The binder in this study covers a largely helical patch on a ferritin-like domain-containing protein from a Gammaproteobacteria bacterium. Aromatic and aliphatic side chains lie exposed there, with glutamines and arginines alongside and an aspartate in a loop at one edge. The binder is an 82-residue minibinder with two helices. Nothing here has been made or tested: structures and binding effects alike are computed.

Target sequence: MKVETLGHLVAWSGAVHRELAERLSTAAERAEDGPSKWFIEYSAKHEAKMAEEIAGLDRSVDGKARATWLYDWLDHPPQPPERITGDATGDLSFNAISRAVFEVHNQIMSTFQQLLPRADIPEAKELIEQAINLEEGHTRQMAQQMNRIHDM

Starting binder: HTEEELEEALEELEDALNSFIFYYEYFIGALKAFIKAAKELKKSGGSKKAKKKLIKRGKWLIKAFKVLIEAFKELIEAAKKL

Here is the predicted structure of the unmutated complex.
């Protein structure tokens, strides 16, 4: 996937969440019945919902924002979705899955955060902020939710 | 003053509601697993293996219920701030 515009980066973030959802859904088939399997199944559905939210954002975004060229604003090209999510389901324990999902979310959020000080038009800045807020909101909810059940 | 305070209270309420919904789904998952284990115990005629599984699912269910109640209390407290 070649990421040259802000619109491409938004699509990339949706593809990462979709890939993670698919890996978690497949991994749930291998998981032993219990809290971890429930959590893997829940996480797969949640990641799919995030992918759909990003698809909705992508459809509604201002054309100037979408076409904004990234130049060399990112230190490195974003990794392919399958590379970012490749290790997420190696260990099916509750804590390992939780950490893997957090790490994926943080990589996406960090990538958009690199752009914020460099965006020079309001439409691009607004789209970057929307992408960060979406990731941050879901990551905060997960952290709060996991706080009480992470020992299971 | 009031507008900013209201925005913060509404955000806190939304977060508490989302947490409550998560723990509700977790509780329902634990309940379904407990019921399944109970059916397996009946089918097995009371086997030791099936009893052990039922106890495990009961412990999960109790934990899930406790965290759901705590989330509900937090939802009520968030609503009181409005």
């Amino acid at each position: 996937m070649k990421v040259e515009t802000l619109g491409h980066l938004v699509a990339w973030s949706g593809a990462v969440h979709r890939e993670l959802a698919e890996r978690l859904s497949t991994a749930a088939e291998r998981a032993e019945d219990g809290p971890s399997k429930w959590f893997i199944e829940y996480s797969a559905k949640h990641e799919a919902k995030m992918a759909e939210e990003i698809a909705g954002l992508d459809r509604s975004v201002d054309g100037k924002a979408r076409a904004t060229w990234l130049y060399d604003w990112l230190d490195h090209p974003p990794q392919p979705p399958e590379r970012i999510t490749g290790d997420a389901t190696g260990d099916l324990s509750f804590n390992a899955i939780s950490r893997a999902v957090f790490e994926v979310h943080n990589q996406i959020m960090s990538t958009f955060q690199q752009l914020l000080p460099r965006a020079d038009i309001p439409e691009a800045k607004e789209l970057i902020e929307q992408a960060i807020n979406l990731e941050e909101g879901h990551t905060r909810q997960m952290a709060q939710q996991m706080n009480r059940i992470h020992d299971m | 003053h009031t507008e900013e305070e209201l925005e913060e209270a509404l955000e806190e309420l939304e977060d508490a509601l989302n947490s409550f919904i998560f723990y509700y789904e977790y509780f329902i998952g634990a309940l379904k697993a407990f019921i399944k284990a109970a059916k397996e115990l009946k089918k097995s005629g009371g086997s030791k293996k099936a009893k052990k599984k039922l106890i495990k699912r009961g412990k999960w269910l109790i934990k899930a219920f406790k965290v759901l109640i705590e989330a509900f209390k937090e939802l009520i407290e968030a609503a009181k701030k409005l």

At the outset, binder F22, Y23 and Y26 on the first helix and W60 on the second lie against the target, flanked by salt bridges to target D33, R140 and R148. Each variant changes the binder and is compared with the parent, the best design so far.

Is E70Q something I'd regret ordering?

Prediction: Not really; binding looks unchanged. E70, on the second helix, forms a salt bridge with target R148, which the neutral glutamine only grazes. Binder Y23 also loses its hydrogen bond to the backbone of target Q144. The bridge seems dispensable, perhaps because binder E74 pairs with the same arginine. The parent stays.

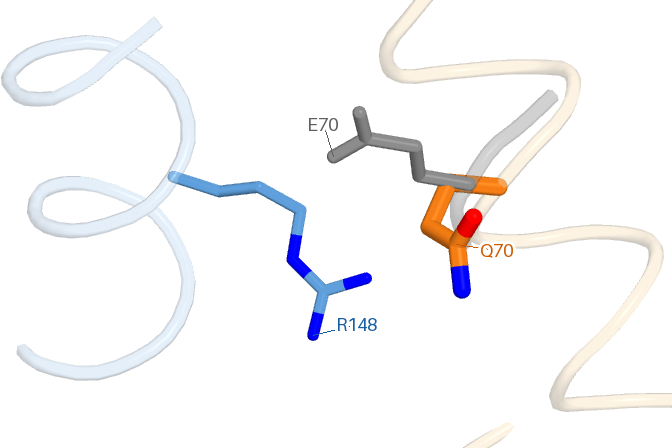
E70Q beside target R148, with the old side chain in gray, the new one in orange and target residues in blue. Dashes in these pictures mark polar contacts in a single prediction; the description keeps to bonds found in a majority of the models.

Should the E25L variant bind the target worse than the parent?

Prediction: No, about the same. On the first helix, E25 skims target W38 and Y42. With leucine, the position makes a backbone hydrogen bond to W38, which needs no particular side chain, while binder Y23 again lets go of target Q144. The change is not kept.

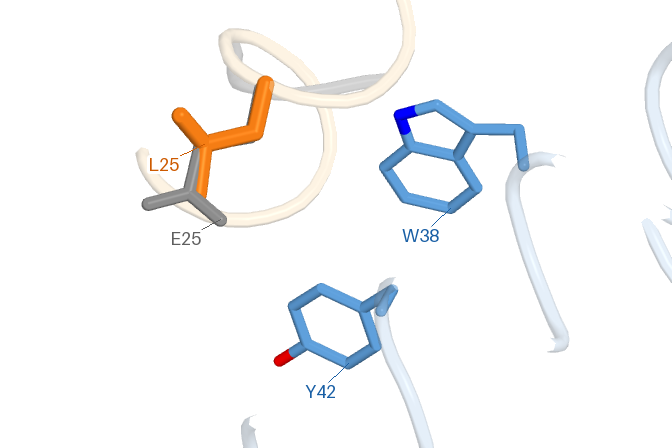
E25L with target W38 and Y42.

Do F22D and E74A together improve or worsen binding?

Prediction: They worsen it greatly. In the parent, F22 nestles among target W38, Y42, Q145, M146 and I149, and E74 pairs with target R148. The variant cannot be placed on the target with any confidence. A short, charged aspartate in that greasy site is the likelier culprit, though the lost salt bridge may contribute.

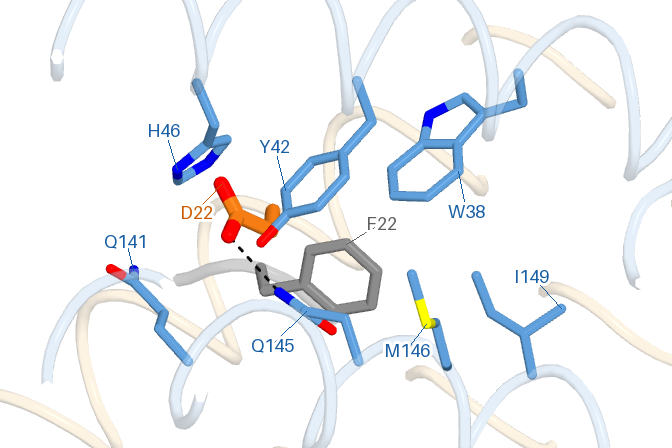
F22D with target W38, Y42, H46, Q141, Q145, M146 and I149.

Does Y23F push affinity up or down?

Prediction: Up. The tyrosine rests on target Q145 and R148 and hydrogen-bonds to the backbone of Q144 and Q145. Phenylalanine gives up those bonds but keeps the packing and extends it to I149. Binder S19 gains a hydrogen bond to target R148, and binder K66 and V67 meet target M152 as Y26 leaves it. Without its hydroxyl, the ring may settle more comfortably. This becomes the parent.

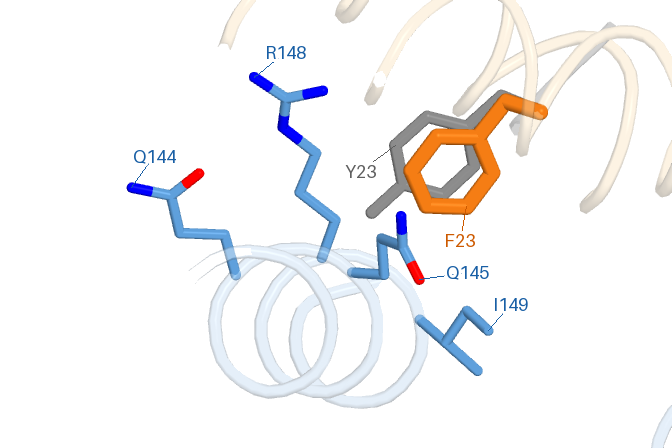
Y23F with target Q144, Q145, R148 and I149.

Would I be sorry to have ordered F23E?

Prediction: Probably; binding gets much worse. Glutamate still lies against target R148 but loses the ring's contacts with Q145 and I149. At target M152, binder Y26 returns and K66 departs. An acid beside an arginine sounds attractive, but no salt bridge appears, and the site seems to need a broad nonpolar face.

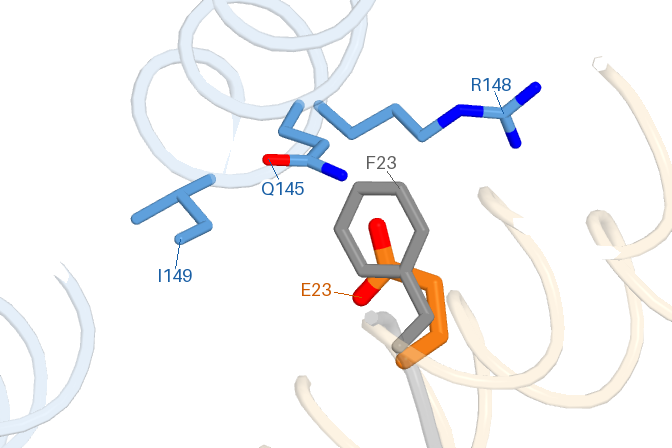
F23E with target Q145, R148 and I149.

Should we expect weaker binding from S19N with E74D?

Prediction: No, this variant should bind better. Position 19 trades serine's hydrogen bond to target R148 for bonds to Q144 and Q145, a natural match for an amide that both donates and accepts. On the second helix, the shorter D74 keeps the salt bridge to R148. Binder D15 also gains a hydrogen bond to target Q141, while E11 and E70 settle against target R140 and R148, respectively. Neither change can be credited alone, and both are carried forward.

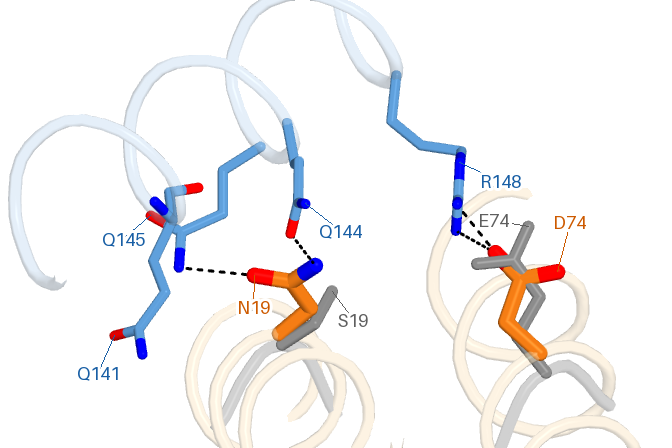
S19N and E74D with target Q141, Q144, Q145 and R148.

Can you tell me whether E11Q, R57M and V67L help or hurt binding?

Prediction: They help. E11 pairs with target R140 but also sits near the like-charged E136; glutamine gives up both attraction and repulsion. On the second helix, R57's hydrogen bond to the backbone of target D33 gives way to methionine lying against G34. V67 touches target R148 and M152, whereas the longer leucine touches R148 and I149.

Binder K53 now rests on target D33, although E40 comes close to that same acid, and a few contacts fade, including binder F22's with target M146. Better nonpolar fit may explain the gain, but the contributions cannot be separated. All three changes join the parent.

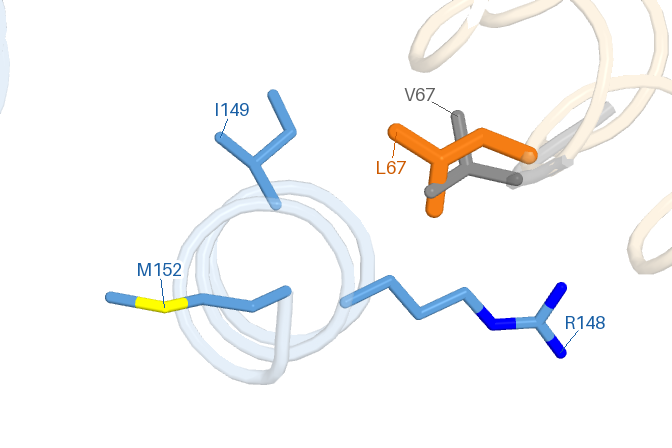
V67L with target R148, I149 and M152.

Which way do N19H, G29L and K63D move affinity?

Prediction: Sharply down. H19 keeps the hydrogen bonds to target Q144 and Q145 and adds packing against them and Q141. Leucine presses on target W38, which G29 on the first helix hardly reaches. On the second helix, K63 lies along target I149 and M152 and bonds to the I149 backbone, whereas aspartate only brushes M152. Losing that long lysine could hurt, as could crowding W38, where binder E25 loses its backbone hydrogen bond. The parent stands.

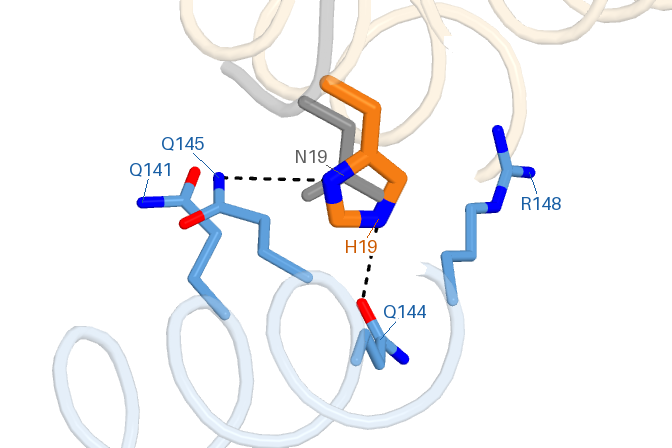
N19H with target Q141, Q144, Q145 and R148.

Is F23S an order I'd come to regret?

Prediction: Probably; binding weakens. Serine is too small to cover target Q145, R148 and I149, and makes only glancing contact with the arginine. Binder N19 also loses its bond to target Q145, and K63 its packing against I149. As with glutamate, removing the ring appears to loosen the surrounding interface.

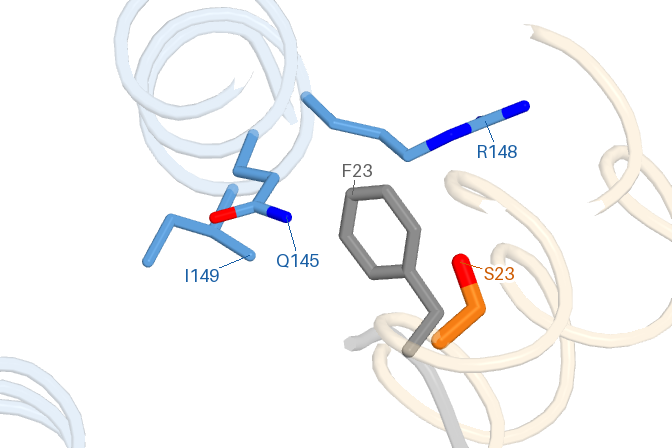
F23S with target Q145, R148 and I149.

Should the variant with E25I, K36S and M57K bind less well than the parent?

Prediction: Yes, it should bind worse. I25 exchanges a backbone hydrogen bond to target W38 for packing against it. S36, on the first helix, loses the lysine's salt bridge to target D33. K57 bonds to the D33 backbone, as arginine once did, but gives up methionine's contact with G34. Binder K53 stops packing against D33, and Y26 slips off target I149. A looser hold on the D33 loop is a plausible cause, though no change is isolated.

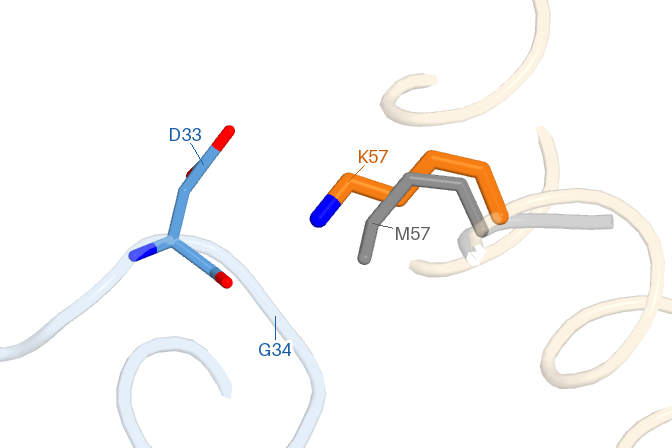
M57K with target D33 and G34.

Is binding improved or worsened by E25Q with G29D?

Prediction: Worsened, by a wide margin. Q25 loses the backbone hydrogen bond to target W38, while D29 both touches and hydrogen-bonds to that tryptophan. The contacts alone do not explain so large a drop. Since position 25 tolerated leucine in the starting design, suspicion falls on putting a charged side chain where glycine left room.

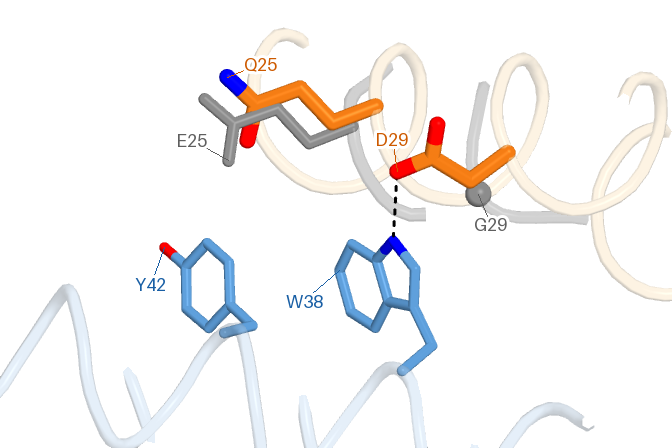
E25Q and G29D with target W38 and Y42.

Does A71I raise or lower affinity?

Prediction: Neither, it seems. A71, on the second helix, is only just within reach of target R148. Isoleucine packs against the arginine, and binder M57 picks up contact with target D33, but the extra contact brings no predicted benefit. Alanine stays.

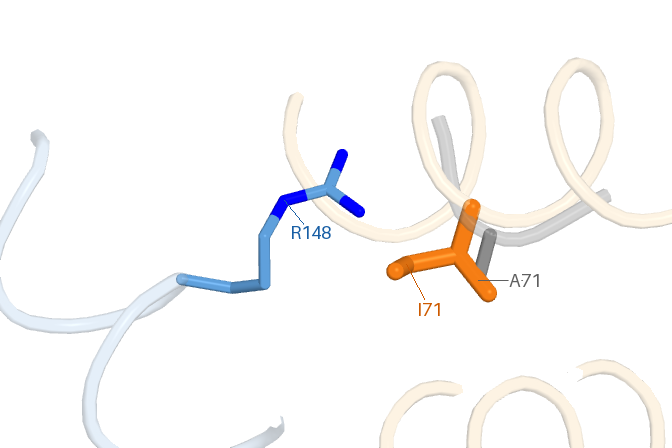
A71I with target R148.

Would ordering A71S be a cause for regret?

Prediction: Not really; binding holds steady. Serine grazes target R148 just as alanine does. With both a small polar residue and a larger nonpolar one tolerated, position 71 looks peripheral. The parent is unchanged.

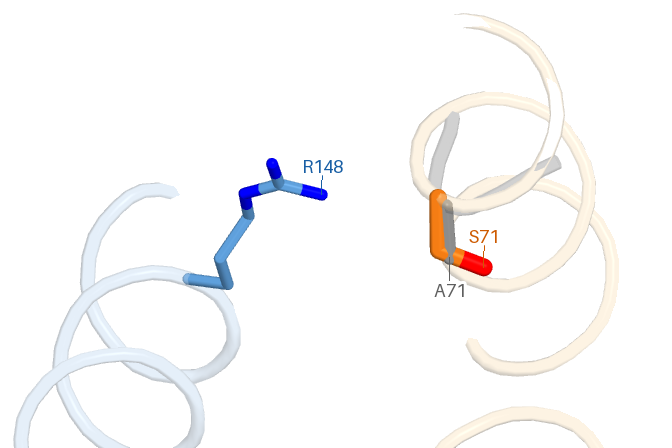
A71S with target R148.

Should L67W, E70A and A71M leave binding weaker than the parent's?

Prediction: Yes, weaker. Tryptophan keeps leucine's contact with target I149 but swaps R148 for M152. Position 70 goes from skimming R148 to skimming M152, and M71 leans on R148. Some contacts appear elsewhere, but binder N19 loses its bond to target Q145, Y26 leaves target I149, and K63 loses its bond to that residue's backbone. Positions 70 and 71 have tolerated other substitutions, so the bulky tryptophan may be what disturbs the fit.

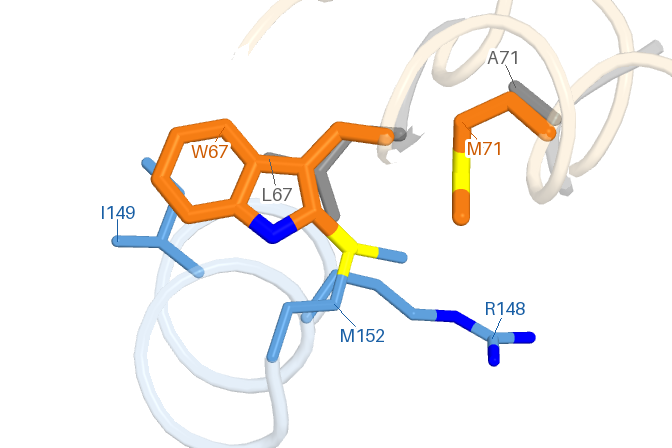
L67W and A71M with target R148, I149 and M152.

Do K63R and D74N strengthen or weaken binding?

Prediction: Neither; the pair looks neutral. Arginine hydrogen-bonds to the backbone of target R148, I149 and M152, where lysine bonds only to I149, and it keeps the packing on M152 but not on I149. N74 gives up the salt bridge to R148. A gain may cancel a loss, or both changes may matter little. Neither is kept.

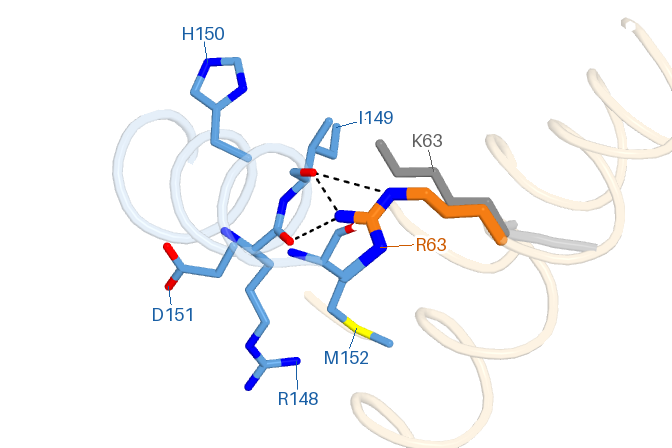
K63R with target R148, I149, H150, D151 and M152.

Do L41F, K53E and E70Q send affinity up or down?

Prediction: Apparently in neither direction. Position 41 has no lasting contact with the target as either residue, and position 70 remains at the fringe of target R148. K53E removes both packing and a salt bridge with target D33, while binder E40 is no longer close to that aspartate. Relief of this repulsion may offset the loss, or the bridge may simply be worth little. The parent stays.

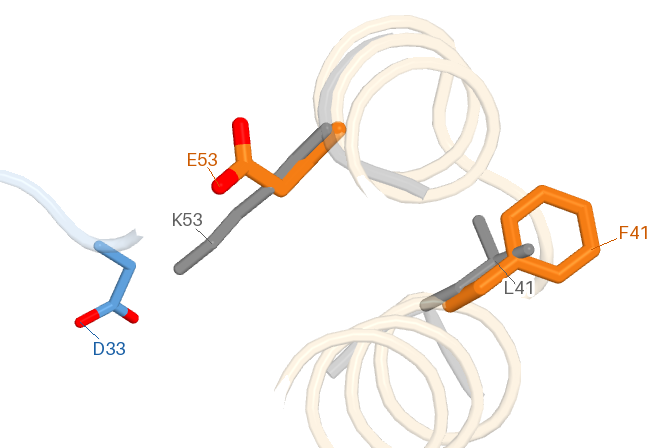
K53E and L41F with target D33.

Would I regret ordering N18D, G29L and D74E together?

Prediction: Probably; binding falls steeply. On the first helix, N18 rests against target Q141, whereas aspartate pairs with target K49. L29 reaches target G34, P35 and W38, and E74 keeps the bridge to R148. Although binder E25 gains contact with W38, binder D15, N19 and F23 lose their links to target R140, Q144 and I149, respectively. The leucine may act as a wedge that shifts the helix, though the other changes could share the blame.

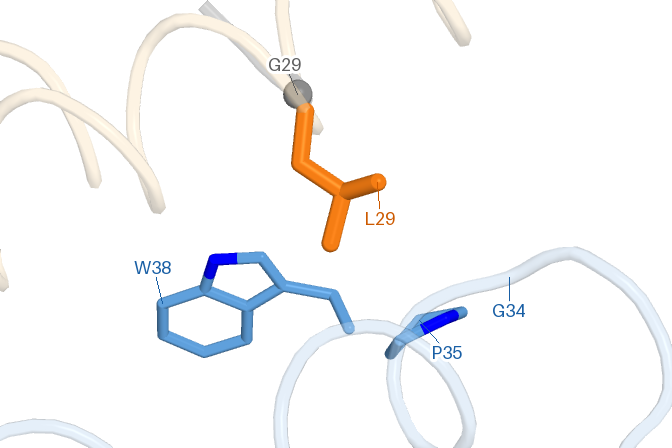
G29L with target G34, P35 and W38, with the old binder laid onto the new pose.

The best design overall carries E11Q, S19N, Y23F, R57M, V67L and E74D. It is predicted to bind far better than the starting design, and its interface is modelled with confidence.

Final binder: HTEEELEEALQELEDALNNFIFFYEYFIGALKAFIKAAKELKKSGGSKKAKKKLIKMGKWLIKAFKLLIEAFKDLIEAAKKL

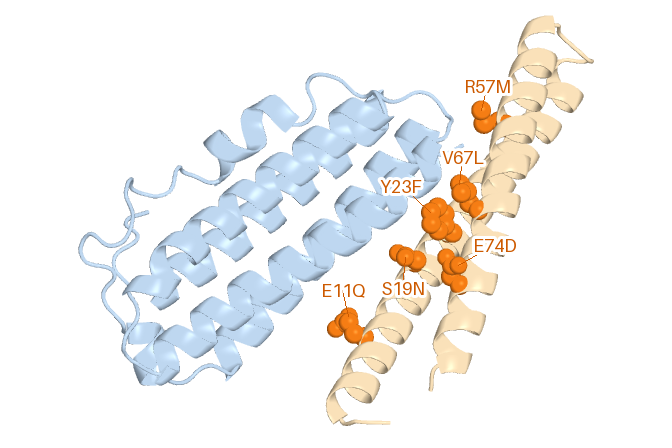
The whole final complex, with the target in pale blue, the binder in pale orange and side chains that differ from the start as orange spheres.

For this target, the predictions favor an aromatic core. Binder F22 and Y26 cover target W38 and I149, and W60 covers target G34, P35 and W38, although Y26 and W60 were never varied. The clearest evidence is at position 23, against target Q145, R148 and I149, where phenylalanine beats tyrosine, serine and glutamate.

Around that core, with less certainty because the changes came in groups, the predictions favor asparagine at 19 for the target's glutamines, methionine at 57 against its G34, leucine at 67 and a long basic side chain at 63. Binder D15, K36 and D74 supply salt bridges at the rim, while positions 70 and 71 appear forgiving.

The things to avoid are acids at 22 or 23, a small polar residue at 23, and probably tryptophan at 67. Glycine is the safest choice at 29, beside target W38: every variant that replaces it is predicted to bind far worse, though each carries other changes too.